# Editing a minibinder against a Bacteroidaceae glycosyltransferase

A helical phenylalanine, ringed by hydrophobic binder side chains, was the most distinctive residue of the site on this target, a family 4 glycosyltransferase from Bacteroidaceae. The binder was an 87-residue design with three helices. All structures and binding effects described here came from computation, and only experiments could confirm them.

Target sequence: MEKRFNIFFLSNMMAEKGVWVLIDACKLLEQQNFNFECHCVGKWSDITEDSFNQYVLTKGLRGKVFAHGAKYGDDKNVFWKKADIFVFPTFYHNECFPLVLLEAMQQGVACIASDEGGISDMIENDVTGFVVEKRNAKALADKIAYLMEHPDICRRMGEAGKEKFEREFTLSRFENNMLDVLNRCL

Starting binder sequence: MSAEEEIRIAKLILFLRKIAGLLEKLKNAKSREEKLEILRELADAAEEMEDALFDENGNPYFPGNEENAEFFADLIEQVKKIIKENQ

Backbone model:
Amino acid sequence: MEKRFNIFFLSNMMAEKGVWVLIDACKLLEQQNFNFECHCVGKWSDITEDSFNQYVLTKGLRGKVFAHGAKYGDDKNVFWKKADIFVFPTFYHNECFPLVLLEAMQQGVACIASDEGGISDMIENDVTGFVVEKRNAKALADKIAYLMEHPDICRRMGEAGKEKFEREFTLSRFENNMLDVLNRCL
Amino acid sequence: MSAEEEIRIAKLILFLRKIAGLLEKLKNAKSREEKLEILRELADAAEEMEDALFDENGNPYFPGNEENAEFFADLIEQVKKIIKENQ
């Protein structure tokens, strides 16, 4: 049984979350003969199921790029367990600290995300994942290809993200950060 | 602590770090235009943290204990006071 490299995207299906950027990156990977699956999970929004399927067909990506609609709980966790990387190429102007990136870190999945809002504070570039230029399918594809070619690095980045999550996001840290802000207000 | 609570704590820590940095930037701001942008970012972050006081059902929620909830509410009020005093 051949295991294909598994790319995971989790967000409401909005153009500004970079769904089309991701599919364009997948086309570049397909043209380079990379073997992968890309799974998009999330509630349909301005991107409809029909428009998604038409774009995938037009790009010749049937059988490689899939959408699943909204998934929750155990149905969502199936995708986390299969994921080799999590990709979040958002250019949404109200993006600050996406919860899905925290989920990826907690799950130990390496992240590739765009330089938007506070994402560069969440991903340590070249350590826990990669931060790439917004709206740049080639930059995104290049980092995905790199991790496909270096699975030991991909796994190490996921582990580093989980270690960062467990070390940095504790109740004790929360309490200390509260006190720091309060002291700055005096 | 549940996996969902861990995610919520992580998000709150990130916002607290952002607010601390913005308060430092506000102290060092050189122009009115720079100040107003920093105050807008502070207001947005305070609103995000204030929303974190309630769960999806509108019930009061806070990570840890009730003492932390009181400190968190006080923190939000102090940030709002600073915003108002600097406009």
């Amino acid at each position: 049984m051949e295991k294909r490299f598994n790319i995971f995207f989790l967000s409401n299906m909005m153009a500004e979350k970079g769904v089309w950027v991701l599919i364009d990156a997948c086309k570049l990977l397909e043209q380079q003969n990379f073997n992968f699956e890309c799974h998009c999970v999330g509630k349909w929004s301005d991107i409809t199921e029909d428009s998604f399927n038409q774009y995938v067909l037009t790009k010749g990506l049937r059988g490689k790029v899939f959408a699943h609609g909204a998934k929750y709980g155990d149905d969502k966790n199936v995708f986390w367990k299969k994921a080799d990387i999590f990709v979040f190429p958002t250019f949404y102007h109200n993006e600050c600290f996406p919860l899905v990136l925290l989920e990826a870190m907690q799950q130990g999945v390496a992240c590739i995300a765009s330089d938007e809002g506070g994402i560069s504070d969440m991903i340590e570039n070249d350590v826990t994942g990669f931060v790439v230029e917004k709206r740049n399918a080639k930059a995104l594809a290049d980092k995905i290809a790199y991790l496909m070619e270096h699975p030991d690095i991909c796994r190490r980045m996921g582990e580093a993200g989980k270690e960062k999550f467990e070390r940095e996001f504790t109740l004790s840290r929360f309490e200390n950060n509260m006190l720091d802000v309060l002291n700055r207000c005096l | 602590m549940s996996a969902e609570e861990e995610i919520r704590i992580a998000k709150l820590i990130l916002f607290l770090r952002k607010i601390a940095g913005l308060l430092e930037k506000l102290k060092n701001a050189k122009s009115r235009e720079e100040k107003l942008e920093i105050l807008r970012e502070l207001a947005d972050a305070a609103e995000e943290m204030e929303d974190a006081l309630f769960d999806e059902n509108g019930n009061p929620y806070f990570p840890g204990n009730e003492e932390n909830a009181e400190f968190f509410a006080d923190l939000i009020e102090q940030v709002k006071k600073i915003i108002k005093e600097n406009q």

That phenylalanine was the target's Phe174. Binder helix 1 ran past it, from target Gln106 and Phe165 to Arg184, while helix 3 lay along target Met178, Val181, Leu182 and Cys185. A script chose the edits, all in the binder, and each variant was compared with its parent, the best design up to that point.

## A10Y, F15G, P63I and I82V

The variant with A10Y, F15G, P63I and I82V was predicted to bind much more weakly and was discarded. It could not be placed reliably on the target. In the parent, binder Ala10 sat against target Leu102, Phe165 and Phe169, where tyrosine may not have fitted, and glycine removed the ring that covered target Cys96 and Phe97. The other edits altered contacts with target Phe174 and Cys185, so no single cause could be assigned.

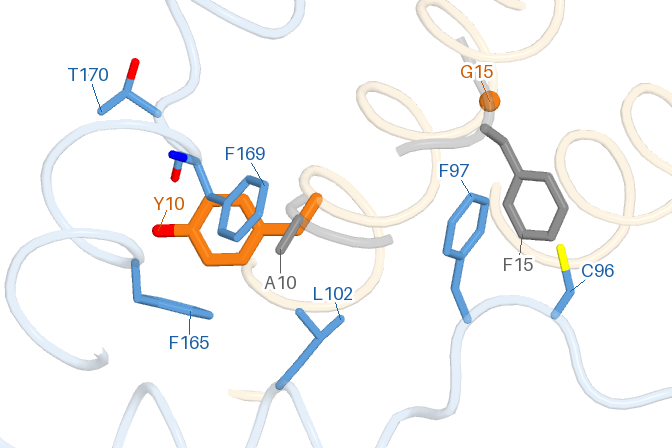
A10Y and F15G, with the variant laid onto the parent's pose near target Phe97, Leu102, Phe165 and Phe169; old side chains are gray, new ones orange and target residues blue. Here and below, any dashes link polar atoms that lie close in one sampled model; the description keeps to bonds found in a majority of the models.

## I7W and F15M

Combining I7W with F15M gave much weaker predicted binding, and neither was kept. In helix 1, Trp7 retained isoleucine's packing against target Leu102, Glu103 and Phe165, reached Leu99 and hydrogen-bonded to Gln106. Met15 held target Phe97 but lost Cys96. These contacts hardly explained so large a decline, although the bulky indole may have fitted poorly.

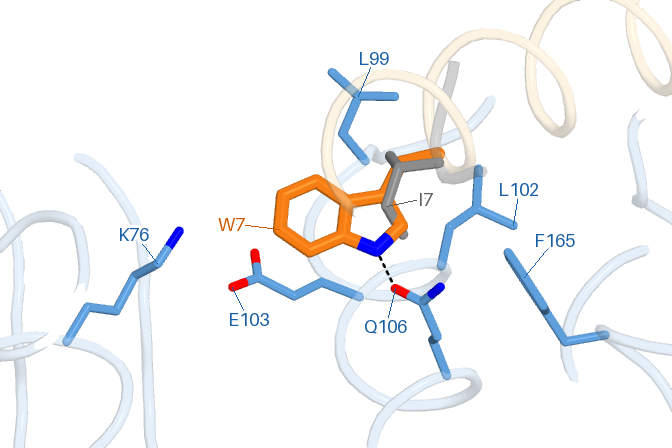
I7W beside target Leu99, Leu102, Glu103, Gln106 and Phe165.

## K11Q and D44F

With K11Q and D44F, the binder was predicted to bind more tightly, and this variant became the parent. Lys11 in helix 1 had only rested against target Leu99. Glutamine kept that contact, added Leu102 and hydrogen-bonded to the backbone of Phe97, suggesting that a neutral amide suited this hydrophobic edge. In helix 2, Phe44 met target Asn94, whereas aspartate had made no lasting contact. Either edit could have supplied the gain.

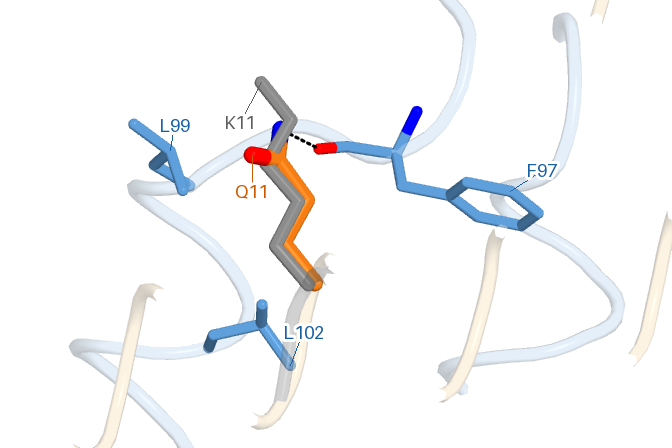
K11Q with target Phe97, Leu99 and Leu102.

## E6L and L12F

The helix 1 edits E6L and L12F weakened predicted binding and were dropped. Leu6 still lay against target Phe165 but could not make glutamate's hydrogen bond to Gln106. Phe12 only grazed target Phe174, on which leucine had packed, so the larger ring perhaps fitted less well.

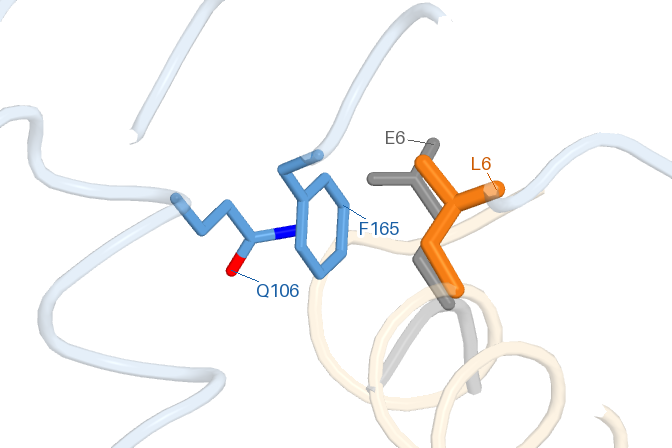
E6L near target Gln106 and Phe165.

## M1W and F15Y

The variant carrying M1W and F15Y was predicted to bind more weakly, leaving the parent in place. At the binder's N-terminus, tryptophan lay on target Leu171 as methionine had, and Tyr15 covered target Cys96 and Phe97 as phenylalanine had. Binder Glu48 lost its contact with Cys96, but the contacts otherwise offered little explanation.

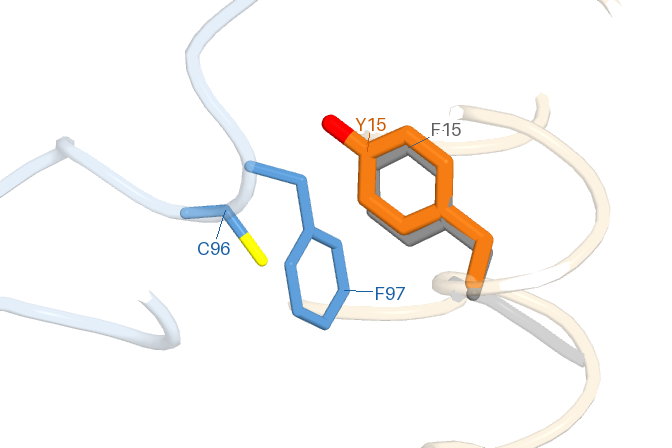
F15Y against target Cys96 and Phe97.

## A10G, L12Y, L16A and F71H

Together, A10G, L12Y, L16A and F71H led to far weaker predicted binding and were rejected. No dependable binding arrangement emerged. Binder Leu16 had bridged target Phe174, Asn177, Met178 and Val181, a span alanine was unlikely to fill. Glycine at position 10 lost a packing methyl group and may have loosened helix 1. Tyrosine and histidine brought polar groups to positions that had faced target Phe174 and Met178, respectively.

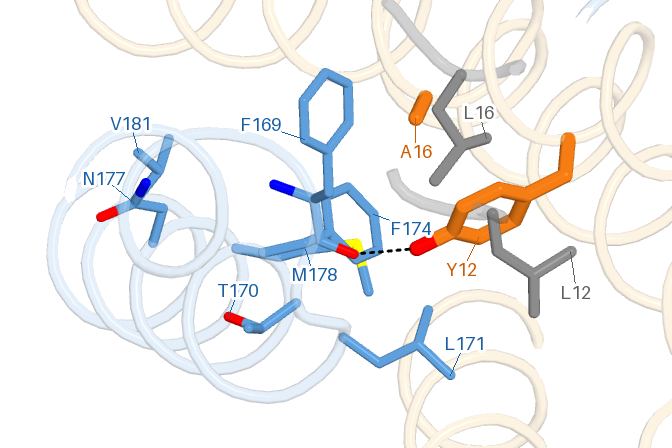
L16A and L12Y near target Phe174, Asn177, Met178 and Val181.

## I7V, R17K, L53F and G64V

Tighter binding was predicted for I7V, R17K, L53F and G64V, and all four were carried forward. The smaller Val7 kept target Leu99, Leu102 and Glu103, exchanging Gln106 for Phe165. Lys17 stayed against target Asn177 but lacked arginine's salt bridge to Glu168, which thus appeared dispensable. Phe53 in helix 2 only brushed target Phe174, and Val64, in a loop, made no persistent contact. A closer fit at position 7 was plausible, but no edit was isolated.

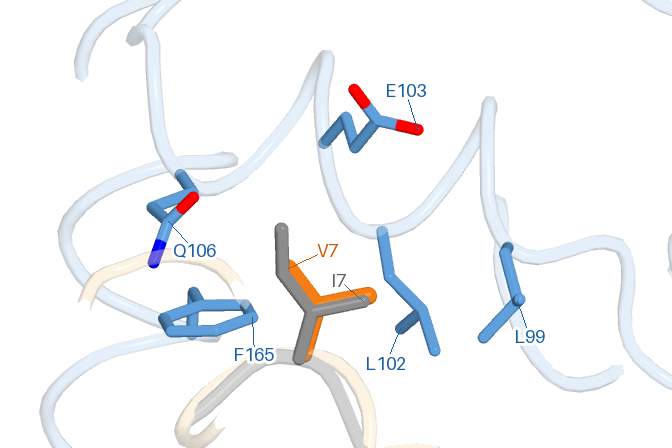
I7V among target Leu99, Leu102, Glu103, Gln106 and Phe165.

## A3P and A10I

A3P with A10I was predicted to bind much more weakly, so the parent stood. Pro3 preserved the backbone hydrogen bond to target Gln106, and Ile10 met the same Leu102, Phe165 and Phe169 as alanine. Nearby, however, binder Glu6 lost target Phe165 and binder Ile13 lost Phe169. The branched side chain may have wedged helix 1 out of position.

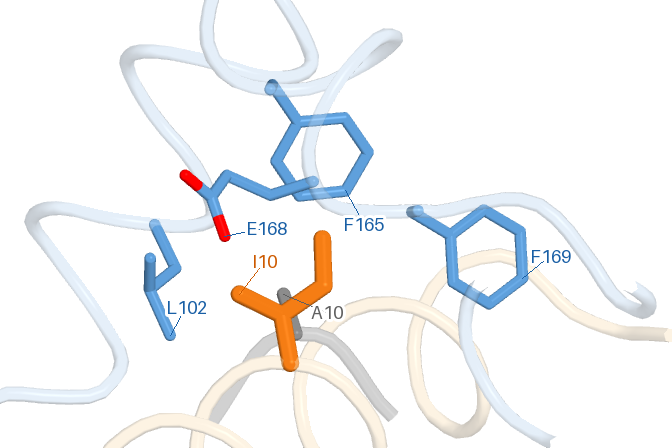
A10I facing target Leu102, Phe165 and Phe169.

## A10M, K17R, E24W and L75E

Predicted binding fell sharply with A10M, K17R, E24W and L75E, and the variant was set aside. Its position on the target was uncertain. Methionine again enlarged binder position 10, while Glu75 put a charge in helix 3 where leucine had met the nonpolar target residues Met178, Val181 and Leu182. Both seemed likelier causes than restoring Arg17 or replacing Glu24, which had no stable target contact in this parent.

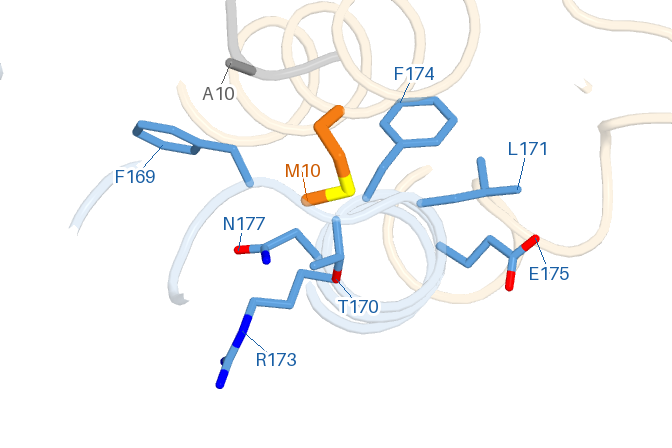
A10M, with the variant laid onto the parent's pose and target Phe169, Arg173 and Phe174 among the residues drawn.

## F15Y and F71L

The pair F15Y and F71L was predicted to bind more tightly and became the new parent. Tyr15 kept target Cys96 and Phe97. In helix 3, Leu71 retained target Met178 and Leu179 but gave up Leu182. Meanwhile, binder Leu16 and Ile19 regained target Val181, and Ala20 met Arg184. The smaller leucine may have let helix 1 settle against this surface.

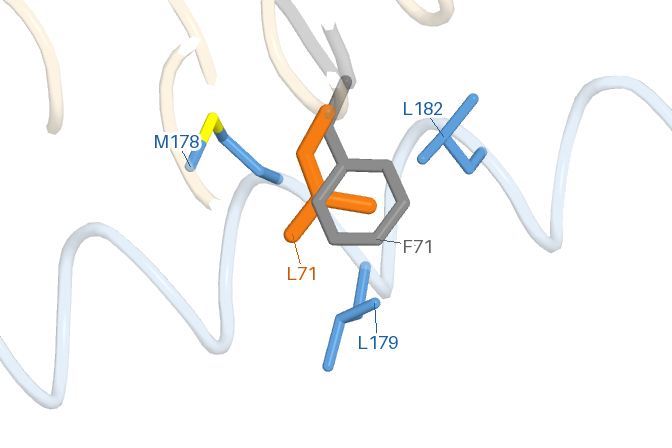
F71L beside target Met178, Leu179 and Leu182.

## A3P and R40S

A3P and R40S left predicted binding essentially unchanged and were not adopted. Pro3 again kept the backbone hydrogen bond to target Gln106, and position 40 in helix 2 had no regular target contact as arginine or serine. This tolerance of proline pointed to A10I as the cause of the earlier loss with A3P.

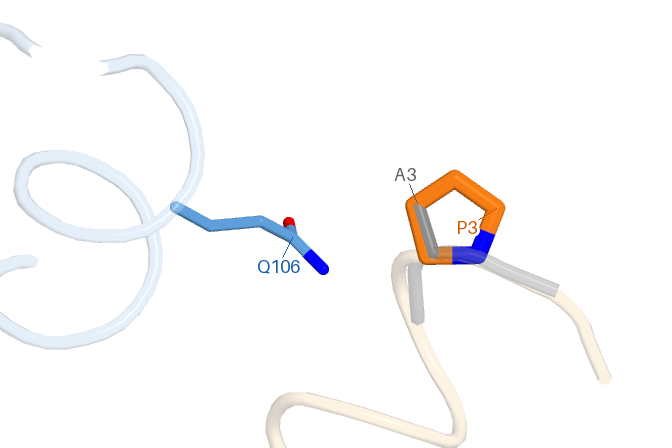
A3P next to target Gln106.

## F44Y and D74N

The variant with F44Y and D74N was predicted to bind about as tightly as the parent, which was retained. Binder Phe44 had by then come to lie on target Cys96, whereas tyrosine only skimmed Asn94. Position 74 in helix 3 scarcely reached target Leu182 with either side chain. Both positions appeared peripheral.

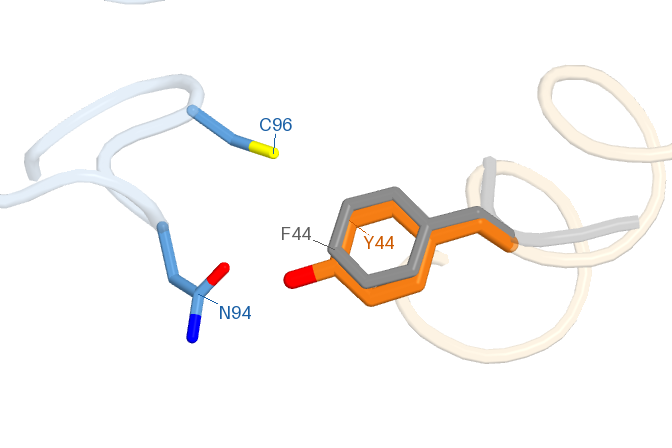
F44Y near target Asn94 and Cys96.

## E6D and V79T

Little changed in predicted binding with E6D and V79T, and neither was taken forward. The shorter Asp6 kept target Phe165 but lost the hydrogen bond to Gln106. That bond therefore seemed inessential, and its loss alone was unlikely to explain the result with E6L and L12F. Thr79 in helix 3, like valine, made only glancing contact with target Val181 and Cys185.

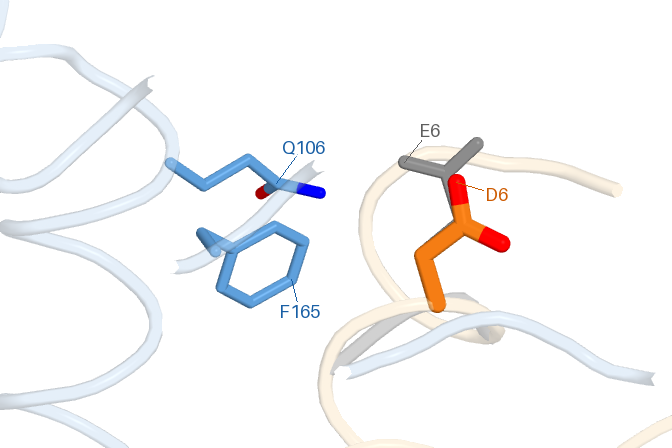
E6D with target Gln106 and Phe165.

## E6Y, L14A, E48D and L71K

With E6Y, L14A, E48D and L71K, the binder was predicted to bind far more weakly, and the edits were discarded. Binder Leu14 had filled the space among target Phe97, Leu102, Met122 and Phe169, but alanine reached only Phe97. Tyr6 lost target Gln106 and Phe165, Asp48 lost a marginal contact with Cys96, and Lys71 brought a charge to the nonpolar Met178, Leu179 and Leu182. Binder Gln11 also lost its hydrogen bond, consistent with a displaced helix 1.

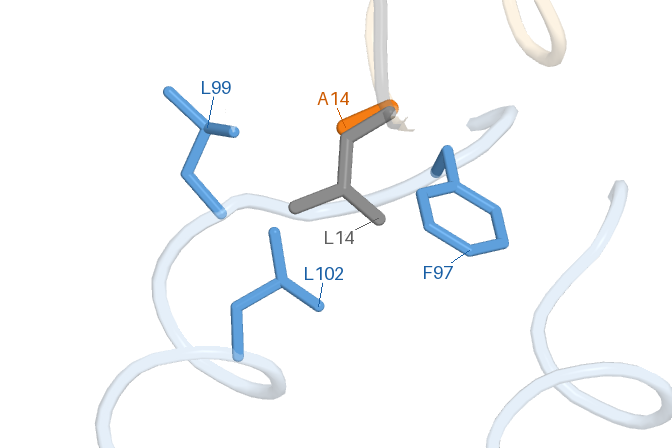
L14A, with the parent laid onto the variant's pose beside target Phe97, Leu99 and Leu102.

## Y15F and E24D

Y15F and E24D made no appreciable difference to predicted binding, and the parent was kept. Either ring at position 15 covered target Cys96 and Phe97, and either acid at position 24 formed a salt bridge with target Arg184. The hydroxyl thus appeared unimportant, suggesting that F71L had driven the earlier gain and M1W the earlier loss when each accompanied F15Y.

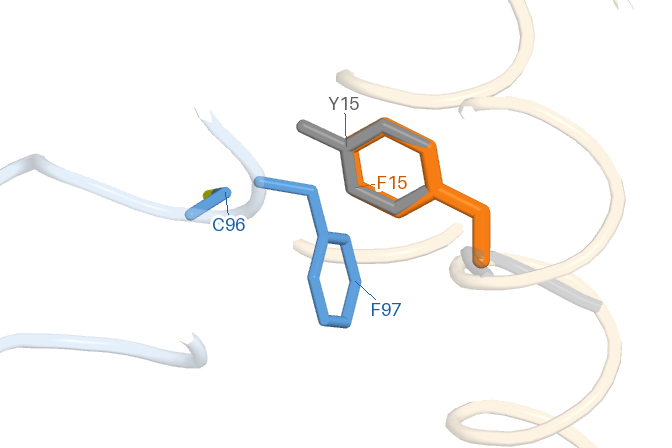
Y15F against target Cys96 and Phe97.

## L14I and Q78I

Weaker binding was predicted for L14I with Q78I, and both were dropped. Ile14 kept target Phe97, Leu102 and Phe169 but no longer reached Met122, perhaps because isoleucine carries its branch nearer the backbone. In helix 3, Ile78 lay on target Cys185 as glutamine had. The loss of Met122 was the more evident explanation, though it was not isolated.

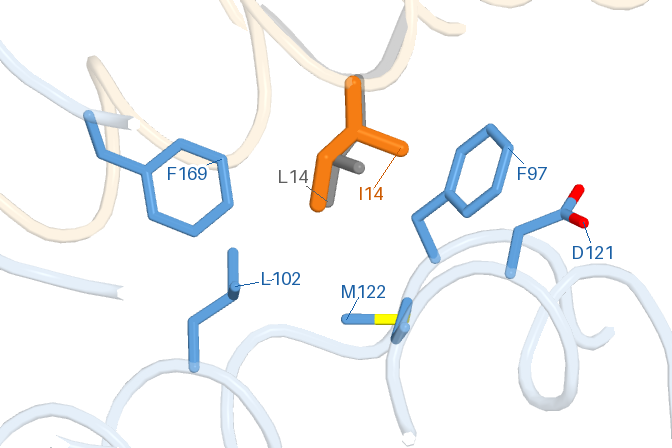
L14I among target Phe97, Leu102, Met122 and Phe169.

## L14F and F44W

Enlarging two side chains through L14F and F44W gave about the same predicted binding, so the parent remained. Phe14 kept all of leucine's partners, including target Met122, and added Asp121. Trp44 stayed on target Cys96. Position 14 apparently had room for a ring, with no net benefit in this pairing.

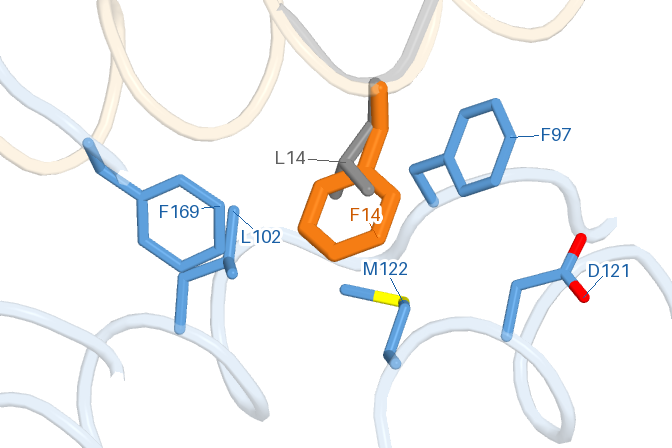
L14F with target Phe97, Leu102, Asp121, Met122 and Phe169.

## L14I, L16V, A20E and L71E

The combination of L14I, L16V, A20E and L71E was predicted to bind much more weakly and was rejected. Ile14 again lost target Met122, and the shorter Val16 lost Val181. Glu20 formed a salt bridge with target Arg184 but also approached the like-charged Asp180, while Glu71 placed a charge against target Met178 and Leu179. Binder Gln11 lost its hydrogen bond as well. Poorer packing and unfavorable charges may both have contributed.

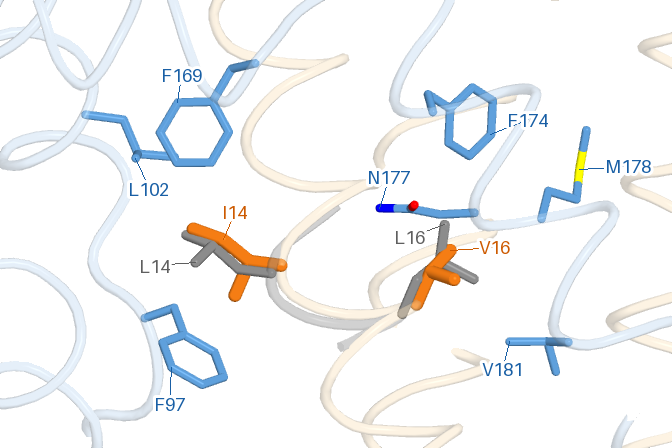
L14I and L16V near target Phe97, Leu102, Phe169, Phe174, Met178 and Val181.

## What the target wanted from a binder

The best design was the parent established by F15Y and F71L, which also carried I7V, K11Q, R17K, D44F, L53F and G64V. It was predicted to bind much more tightly than the starting design, with a confidently modelled interface.

Final binder sequence: MSAEEEVRIAQLILYLKKIAGLLEKLKNAKSREEKLEILRELAFAAEEMEDAFFDENGNPYFPVNEENAELFADLIEQVKKIIKENQ

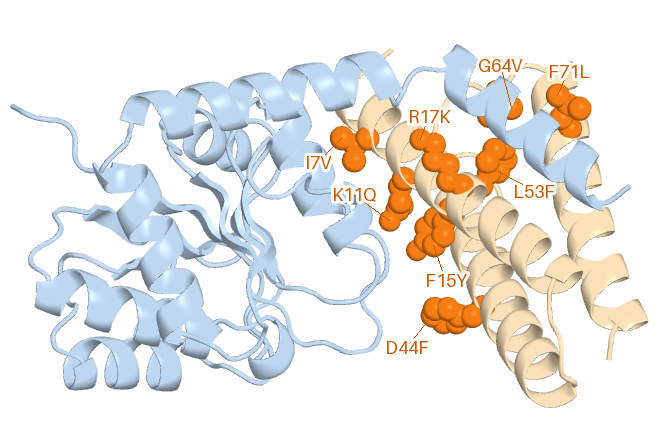
The final complex, with the target in pale blue, the binder in pale orange and side chains that differ from the start as orange spheres.

The predictions favored a closely fitted, mostly hydrophobic helix 1, although grouped edits left individual preferences as inferences. Binder position 10 suited alanine against target Leu102, Phe165 and Phe169, and position 7 a compact residue such as valine. Position 14 favored leucine or phenylalanine, both able to reach target Met122. Around the target's Phe97 loop, the preferred residues were glutamine at 11, for its backbone hydrogen bond, and phenylalanine or tyrosine at 15. Binder Leu12, Ile13 and Leu16 covered target Phe174, while leucines at 71 and 75 suited the nonpolar surface around target Met178.

The predictions argued against replacing Ala10, adding much bulk at 7 or 12, shortening 14 or 16, and placing charges at 71 or 75. They were more tolerant at the margins, where binder positions 3, 24, 40, 44, 74 and 79 accepted substitutions with little change in predicted binding.